# Editing an antibody Fv against UPF0434 protein HMPREF9336_01480

The target, UPF0434 protein HMPREF9336_01480 from Actinomycetota: MAIDAKLLEILACPQDHGPLLYVADELLYNPRLRVAYPVENGLPVLLADHARAVDEAEHEKILATAQQ

The starting Fv, with heavy (H:) and light (L:) chains each numbered sequentially: VH: EVQLVQSGAEVKKPGSSVKVSCKASGGTFNNATSSWVRQAPGQGLEWMGGITPKYGRTNYAQKFQGRVTITADESTSTAYMELSSLRSEDTAVYYCARLNSLIPATLIWGQGTLVTVSS VL: NFMLTQPHSVSESPGKTVTISCTRSSGKIRRQGVYWYQQRPGSAPTTVIYRNDERASGVPDRFSGSIDSSSNSASLTISGLKTEDEADYYCQSIDLYFPGMVFGGGTKLTVL

Predicted structure:
Amino acid sequence: MAIDAKLLEILACPQDHGPLLYVADELLYNPRLRVAYPVENGLPVLLADHARAVDEAEHEKILATAQQ
Amino acid sequence: EVQLVQSGAEVKKPGSSVKVSCKASGGTFNNATSSWVRQAPGQGLEWMGGITPKYGRTNYAQKFQGRVTITADESTSTAYMELSSLRSEDTAVYYCARLNSLIPATLIWGQGTLVTVSS
Amino acid sequence: NFMLTQPHSVSESPGKTVTISCTRSSGKIRRQGVYWYQQRPGSAPTTVIYRNDERASGVPDRFSGSIDSSSNSASLTISGLKTEDEADYYCQSIDLYFPGMVFGGGTKLTVL
């Protein structure tokens, strides 16, 4: 279940208030801080405690995917 | 209600360093980014850098890279900004800012710290 | 990198409406988001608008934000102007990919 496009436009990272990339219907990603948030059945889990750090290799893969 | 209280004004000589503190009070210190913004007399706002404490990630504006160090102490809910090799053009009011814990979150600003660099 | 361009100053009479513009040089302003801050003389900035058009808590209804995607610009509109609205107003945006706050040059609002 994907996040609605209108909802996606208003979502903001809880850590810097900035926009997020939506990746493969699975992640909301902040490329500035390199943290990712899960999406569970179309529901974004935008809690700092549920974020995970993203290393350089995964970061590059996410950017390649998001640009397509 | 979150409040940010900064350390007092300082007068510095060129070539020295300054360290400004920013203590969060009246709310829960969360893992939101703490940002530092300065304003020279009669000028606009200029971002210097920030820290996201949970991951220890710092980011600095290229202009200040190598001269600025931003740290945070979660046990005291205090962020610090240290600017080295001070010049007269570093005379400014230095602000800290961070998101409060409300929904929707709002950026809260400290009162500002005047740093005067003069010989 | 990008720039945000604001008029240096605007003025208007009490009770009237003023609009302050903020134009982004590259990257879509709506997606990247625009924030507005008020700074009264001798005071720290305070948040007026976040995420394009959302008023911060305690901000009167007469303050509103909007986006014009065709000109890649944002506007802060203040209706029913009061003398207490006399301040500097800054827009701010962020890049989707690179960290940092980018501020416009600021607009001095004079209420005559």

All structures and binding outcomes here are computed predictions, and none comes from an assay.

## Mutant 1

Q: In CDR-L3 of the starting design, the first reference, L:Tyr97 rests against target Leu21, Pro31 and Leu63, and L:Pro99 against target Arg32. What does L:Tyr97His/L:Pro99Arg do?

A: It is predicted to diminish binding greatly. The mutant cannot be placed reliably on the target. Histidine may suit the nonpolar patch poorly, and arginine may reshape the loop or repel target Arg32, but the effects cannot be separated.

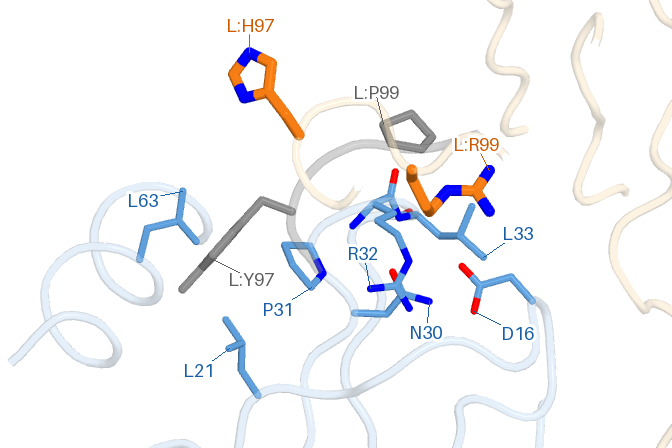
L:Tyr97His/L:Pro99Arg overlaid on the reference pose, with old side chains gray, new ones orange and target residues, including Leu21, Pro31, Arg32 and Leu63, blue. The close-ups each come from a single predicted structure, whose polar contacts are dashed; the text follows the consensus of the predictions, so the two can differ.

## Mutant 2

Q: H:Tyr55 in CDR-H2 contacts target Val35 and Ala53 and hydrogen-bonds to the Ala51 backbone. L:Tyr35 in CDR-L1 bonds to the backbone of target His17. How does H:Tyr55Arg/L:Tyr35Gln fare?

A: Affinity is expected to stay about the same, and the reference is kept. H:Arg55 retains the links to target Val35 and Ala51, while L:Gln35 makes no lasting contact. The lost bond to target His17 therefore seems dispensable here.

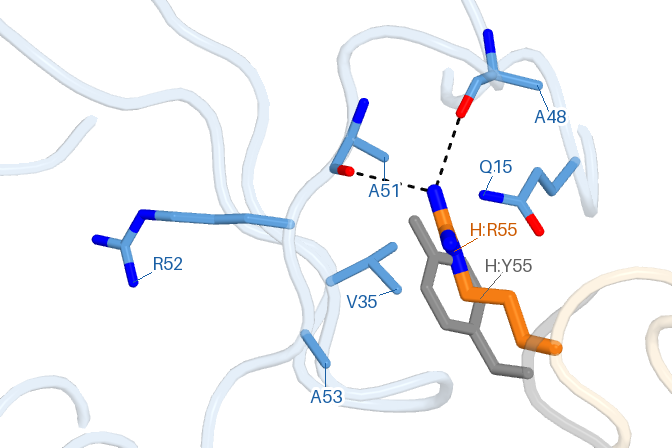
H:Tyr55Arg beside target Val35, Ala51 and Ala53.

## Mutant 3

Q: The backbone of H:Ala105 in CDR-H3 hydrogen-bonds to target His17. What follows from H:Ala105Glu?

A: Predicted binding hardly changes, so the edit is not kept. Glutamate lies against target His17, but the hydrogen bonds from this position and L:Tyr35 disappear. The gain and losses may cancel.

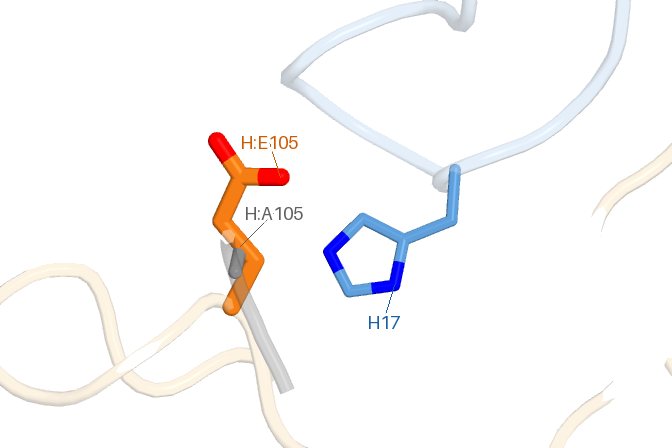
H:Ala105Glu next to target His17.

## Mutant 4

Q: L:Pro99 sits against target Arg32. What happens when L:Pro99Asp puts a negative charge there?

A: This mutant is expected to be a much weaker binder. No dependable bound arrangement emerges. Mutants carrying either charge here fare badly, which suggests that proline's shaping of CDR-L3 matters more than charge pairing.

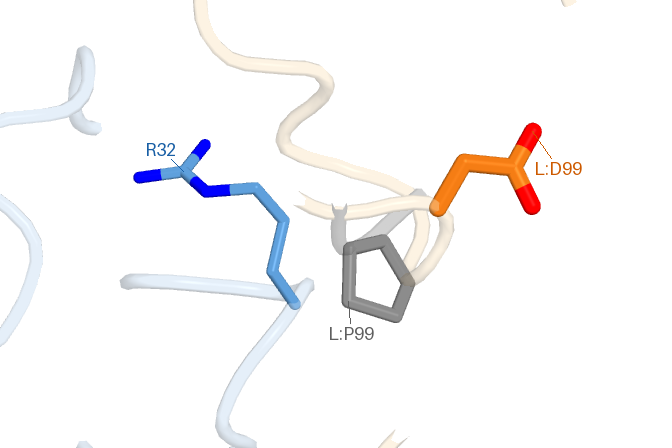
L:Pro99Asp overlaid on the reference pose near target Arg32.

## Mutant 5

Q: H:Tyr55Ser removes the large side chain that reaches target Val35, Ala51 and Ala53. How does binding respond?

A: Little change in affinity is expected, and the reference stands. Serine makes no persistent contact, and the hydrogen bonds from H:Lys54 to target Ala48 and from H:Ala105 to target His17 vanish. Tyrosine apparently brings little net benefit despite its contacts.

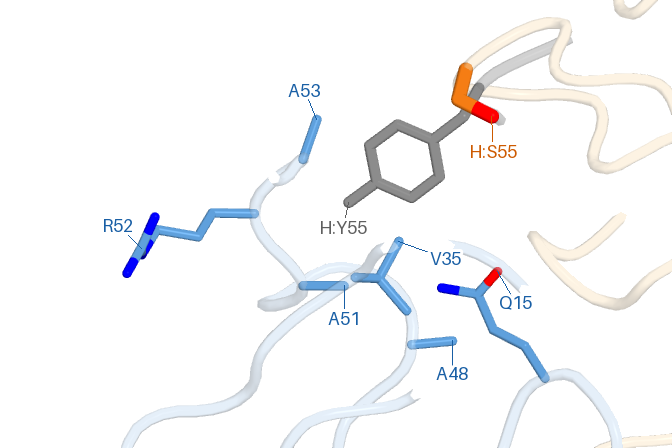
H:Tyr55Ser with target Val35, Ala48, Ala51 and Ala53.

## Mutant 6

Q: L:Leu96 in CDR-L3 nestles against target Pro19 and Leu21, and its backbone bonds to target Arg32. What is the effect of L:Leu96Trp?

A: The edit is expected to reduce affinity. The modelled complex is too uncertain to assign contacts. Tryptophan is also hydrophobic, but may be too bulky for the space that leucine fills.

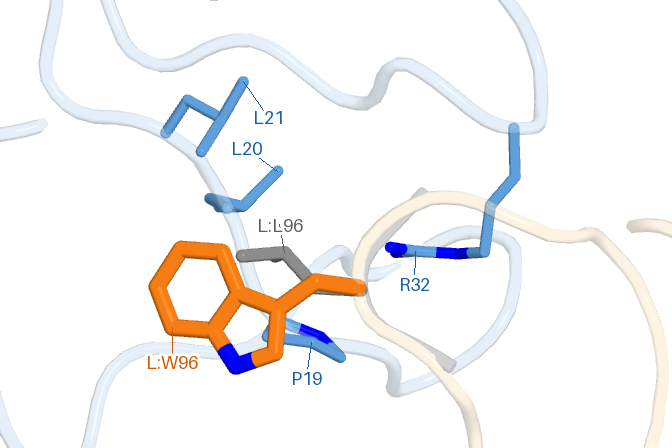
L:Leu96Trp near target Pro19, Leu21 and Arg32.

## Mutant 7

Q: L:Gln32 in CDR-L1 only grazes target Pro19. What does the larger side chain of L:Gln32Trp do?

A: A weaker binder is expected, with no well-defined placement on the target. A light contact need not mean spare room, and the rigid indole ring may crowd the target or neighbouring loops.

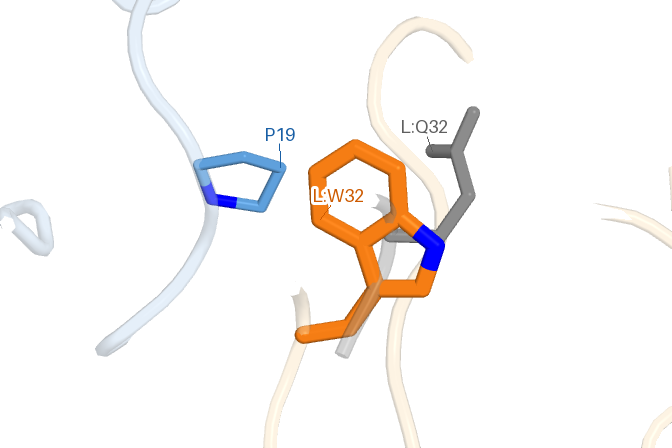
L:Gln32Trp beside target Pro19.

## Mutant 8

Q: H:Tyr55 touches target Val35 and Ala53 and bonds to the Ala51 backbone. What happens when H:Tyr55Phe removes its hydroxyl?

A: This is predicted to boost binding, and the mutant becomes the reference. Phenylalanine lies against target Gln15, Val35 and Ala51, while H:Lys54 trades its hydrogen bond to target Ala48 for packing. Without a hydroxyl to strip of water and position, the ring may settle more favorably.

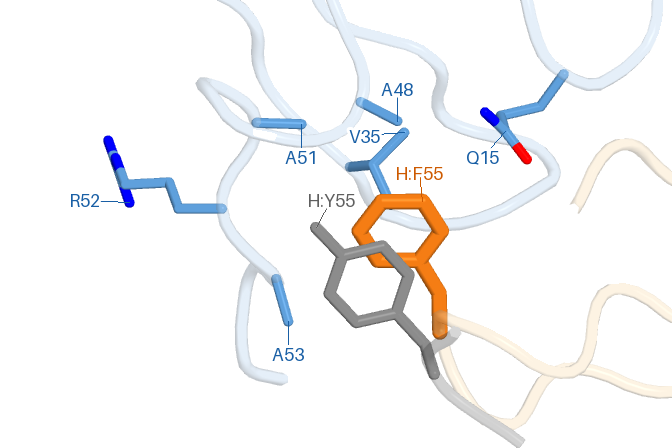
H:Tyr55Phe among target Gln15, Val35 and Ala51.

## Mutant 9

Q: L:Ile94 in CDR-L3 contacts target Gly18, Pro19 and Arg32. How does L:Ile94Tyr compare?

A: It is expected to be about as strong a binder, so isoleucine stays. Tyrosine keeps target Gly18 and Pro19 and adds a hydrogen bond to the Asp16 backbone. Both this position and L:Pro99 lose touch with target Arg32, perhaps offsetting the new bond.

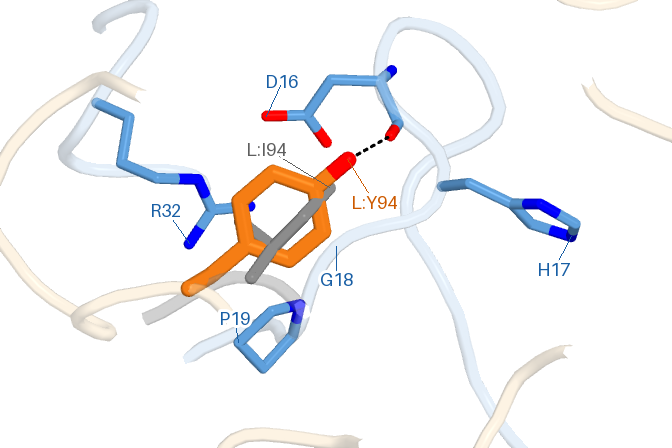
L:Ile94Tyr with target Asp16, Gly18, Pro19 and Arg32.

## Mutant 10

Q: In the reference, H:Asn31 of CDR-H1 just brushes target Gln15. What comes of H:Asn31Leu?

A: The edit is predicted to diminish binding. Leucine reaches target Ala48 and Asp49, H:Lys54 leaves target Ala48, and H:Phe55 exchanges target Gln15 for Arg52 and Ala53. Placing a nonpolar group beside a charged aspartate may cost more than the added packing returns.

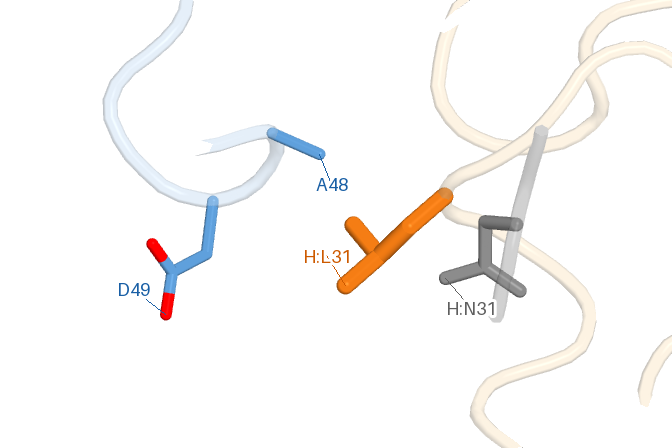
H:Asn31Leu beside target Ala48 and Asp49.

## Mutant 11

Q: L:Arg30 in CDR-L1 has no consistent contact with the target. What does L:Arg30Tyr do?

A: It is expected to enhance affinity and is carried into the reference. Tyrosine meets target Pro19. Nearby, L:Gln32 gains contact with target Ala12 and a bond to the Leu11 backbone, while L:Tyr35 loses its bond to target His17. Aromatic rings pair well with proline, which may contribute alongside these shifts.

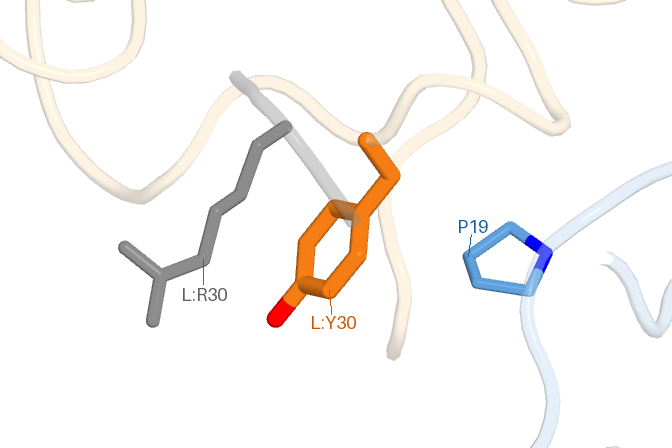
L:Arg30Tyr near target Pro19, with the earlier binder overlaid on the mutant's pose.

## Mutant 12

Q: L:Gln32 now bonds to the backbone of target Leu11 and touches target Ala12 and Pro19. How does L:Gln32Pro fare?

A: The mutant is expected to be a weaker binder. Proline contacts target Gly18 and Pro19, and L:Arg31 bonds to the backbone of target Leu20, but L:Tyr30 leaves target Pro19. Proline cannot donate glutamine's hydrogen bond and may also bend the loop unfavorably.

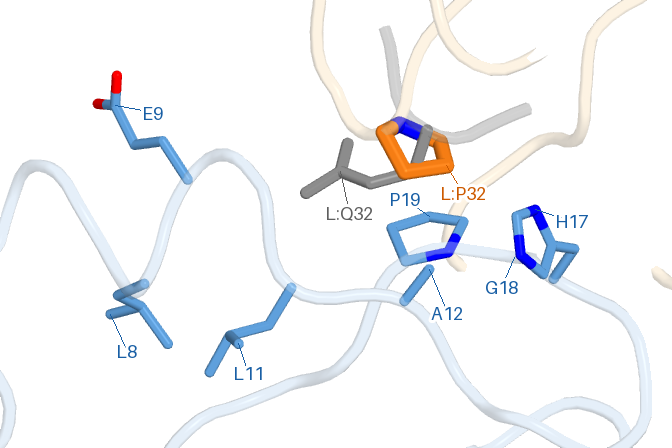
L:Gln32Pro with target Leu11, Ala12, Gly18 and Pro19.

## Mutant 13

Q: H:Leu99 in CDR-H3 lies against target Asp16 and His17, and L:Ile94 against target Gly18 and Arg32. What results from H:Leu99Trp/L:Ile94Tyr?

A: A stronger binder is expected, and both edits enter the reference. Each new residue bonds to the backbone of target Asp16, with tryptophan covering Asp16 and His17 and tyrosine covering Gly18 and Pro19. L:Tyr35 and framework L:Tyr50 gain bonds to target His17, although the contacts that L:Tyr30 and L:Gln32 gained in mutant 11 are lost. L:Ile94Tyr alone is neutral in an earlier background, so the benefit probably comes from tryptophan or from the pairing.

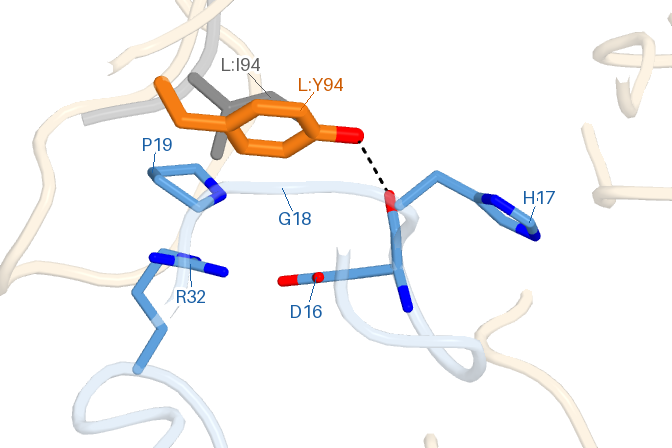
L:Ile94Tyr alongside target Asp16, His17, Gly18 and Pro19.

## Mutant 14

Q: H:Trp99 covers target Asp16 and His17 and bonds to the Asp16 backbone. What does H:Trp99Asn do?

A: The edit is expected to reduce affinity sharply. Asparagine touches target Gln15, Asp16 and His17, bonding to the Gln15 backbone and to His17, but L:Tyr50 loses its hold on that histidine. New hydrogen bonds apparently cannot replace a broad ring, which may also organize its neighbours.

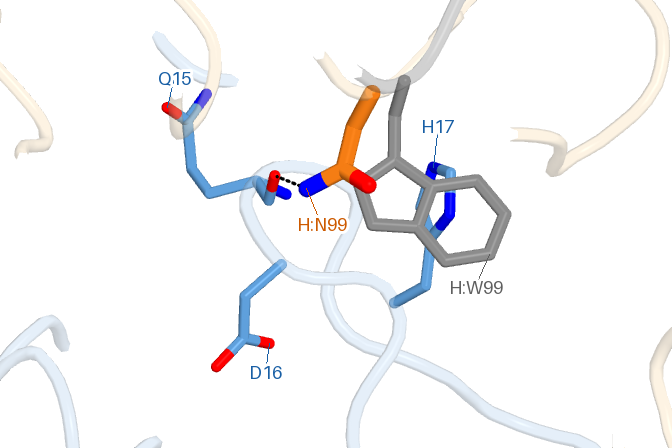
H:Trp99Asn beside target Gln15, Asp16 and His17.

## Mutant 15

Q: H:Phe55 now contacts target Gln15, Val35, Ala51, Arg52 and Ala53. How does H:Phe55Glu affect binding?

A: It is predicted to diminish binding. Glutamate merely skims target Gln15 and forms no salt bridge with target Arg52. H:Lys54 also loses its contact with target Ala48 and its salt bridge to target Asp49. Loss of the ring's nonpolar packing is a likely cause.

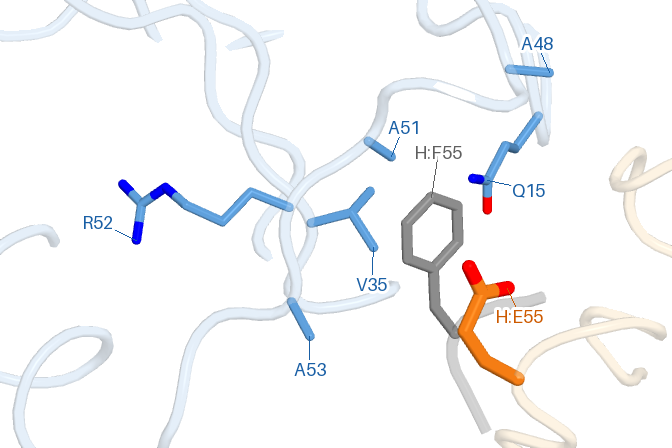
H:Phe55Glu among target Gln15, Val35, Ala51, Arg52 and Ala53.

## Mutant 16

Q: H:Asn100 in CDR-H3 makes only glancing contact with target His17. What follows from H:Asn100His?

A: Reduced affinity is expected. The new histidine has no stable target contact, and the rest of the interface is unchanged, so the contacts do not explain this result.

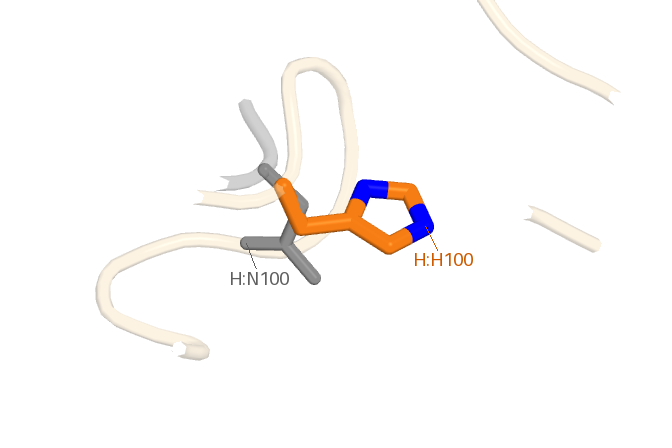
H:Asn100His, with no target residue near enough to draw.

## Mutant 17

Q: L:Tyr94 bonds to the backbone of target Asp16 and rests on target Gly18 and Pro19. How does L:Tyr94Leu compare?

A: It is expected to be a weaker binder. Leucine keeps only target Pro19, and H:Trp99 also loses its bond to target Asp16, although the L:Asp95 backbone gains one to target Arg32. This suggests that L:Tyr94 and H:Trp99 support each other.

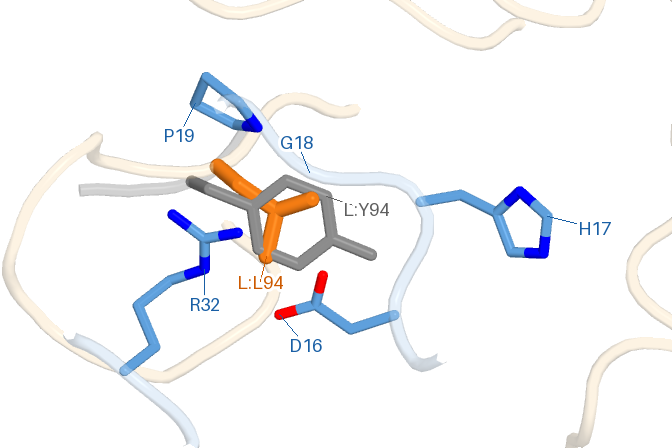
L:Tyr94Leu near target Asp16, Gly18 and Pro19.

## Mutant 18

Q: H:Arg57 in CDR-H2 bonds to the backbone of target Leu33 and lies against both that residue and the like-charged target Arg34. L:Arg51 in CDR-L2 touches target Ala12. What does H:Arg57Lys/L:Arg51Gln do?

A: The pair is predicted to diminish binding severely. Lysine still touches target Leu33 and stays near target Arg34, but lacks the hydrogen bond. Glutamine only brushes target Ile10, Ala12 and His17, and L:Tyr50 disengages from that histidine. Either edit, or both, may be responsible.

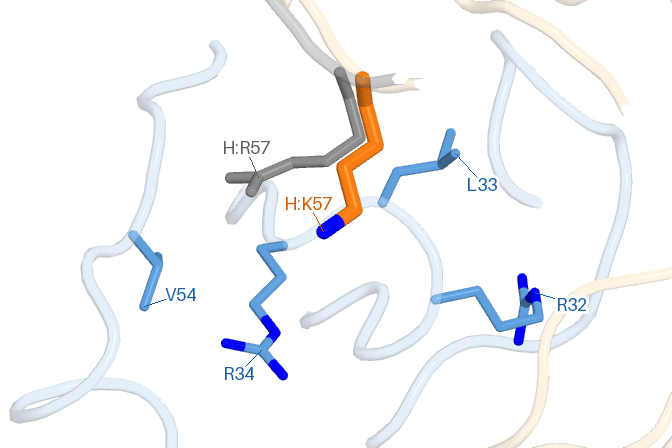
H:Arg57Lys beside target Leu33 and Arg34.

## What this target wants from a binder

The best design is mutant 13, which carries H:Tyr55Phe/H:Leu99Trp/L:Arg30Tyr/L:Ile94Tyr. It is expected to be a much stronger binder than the start, though confidence in its modelled interface is moderate.

Its sequence: VH: EVQLVQSGAEVKKPGSSVKVSCKASGGTFNNATSSWVRQAPGQGLEWMGGITPKFGRTNYAQKFQGRVTITADESTSTAYMELSSLRSEDTAVYYCARWNSLIPATLIWGQGTLVTVSS VL: NFMLTQPHSVSESPGKTVTISCTRSSGKIYRQGVYWYQQRPGSAPTTVIYRNDERASGVPDRFSGSIDSSSNSASLTISGLKTEDEADYYCQSYDLYFPGMVFGGGTKLTVL

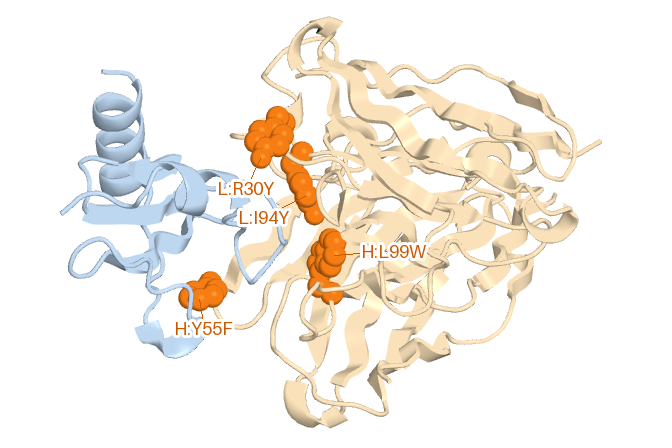
The final complex, with the target pale blue, the binder pale orange and side chains that differ from the start as orange spheres.

The predictions favor aromatic side chains that can donate hydrogen bonds around the target loop from Gln15 to Pro19. H:Trp99 and L:Tyr94 together engage the backbone of target Asp16, L:Tyr35 and L:Tyr50 hold target His17, and the H:Thr33 backbone pairs with that of target Gln15.

Around this centre, they favor phenylalanine at H:55, against target Val35 and Ala51 to Ala53. They also favor tyrosine over arginine at L:30, although its final partner is target Glu9 rather than Pro19. L:Leu96 and L:Tyr97 cover the nonpolar patch around target Leu21, and the predictions support retaining L:Pro99, L:Gln32, H:Asn31 and H:Asn100 despite their scant final contacts.

The predictions disfavor tryptophan at L:32 or L:96, proline at L:32, a charge at L:99, and trading the rings at H:55, H:99 or L:94 for smaller side chains. L:Tyr97, H:Arg57 and L:Arg51 also appear worth keeping, though that evidence comes only from paired edits.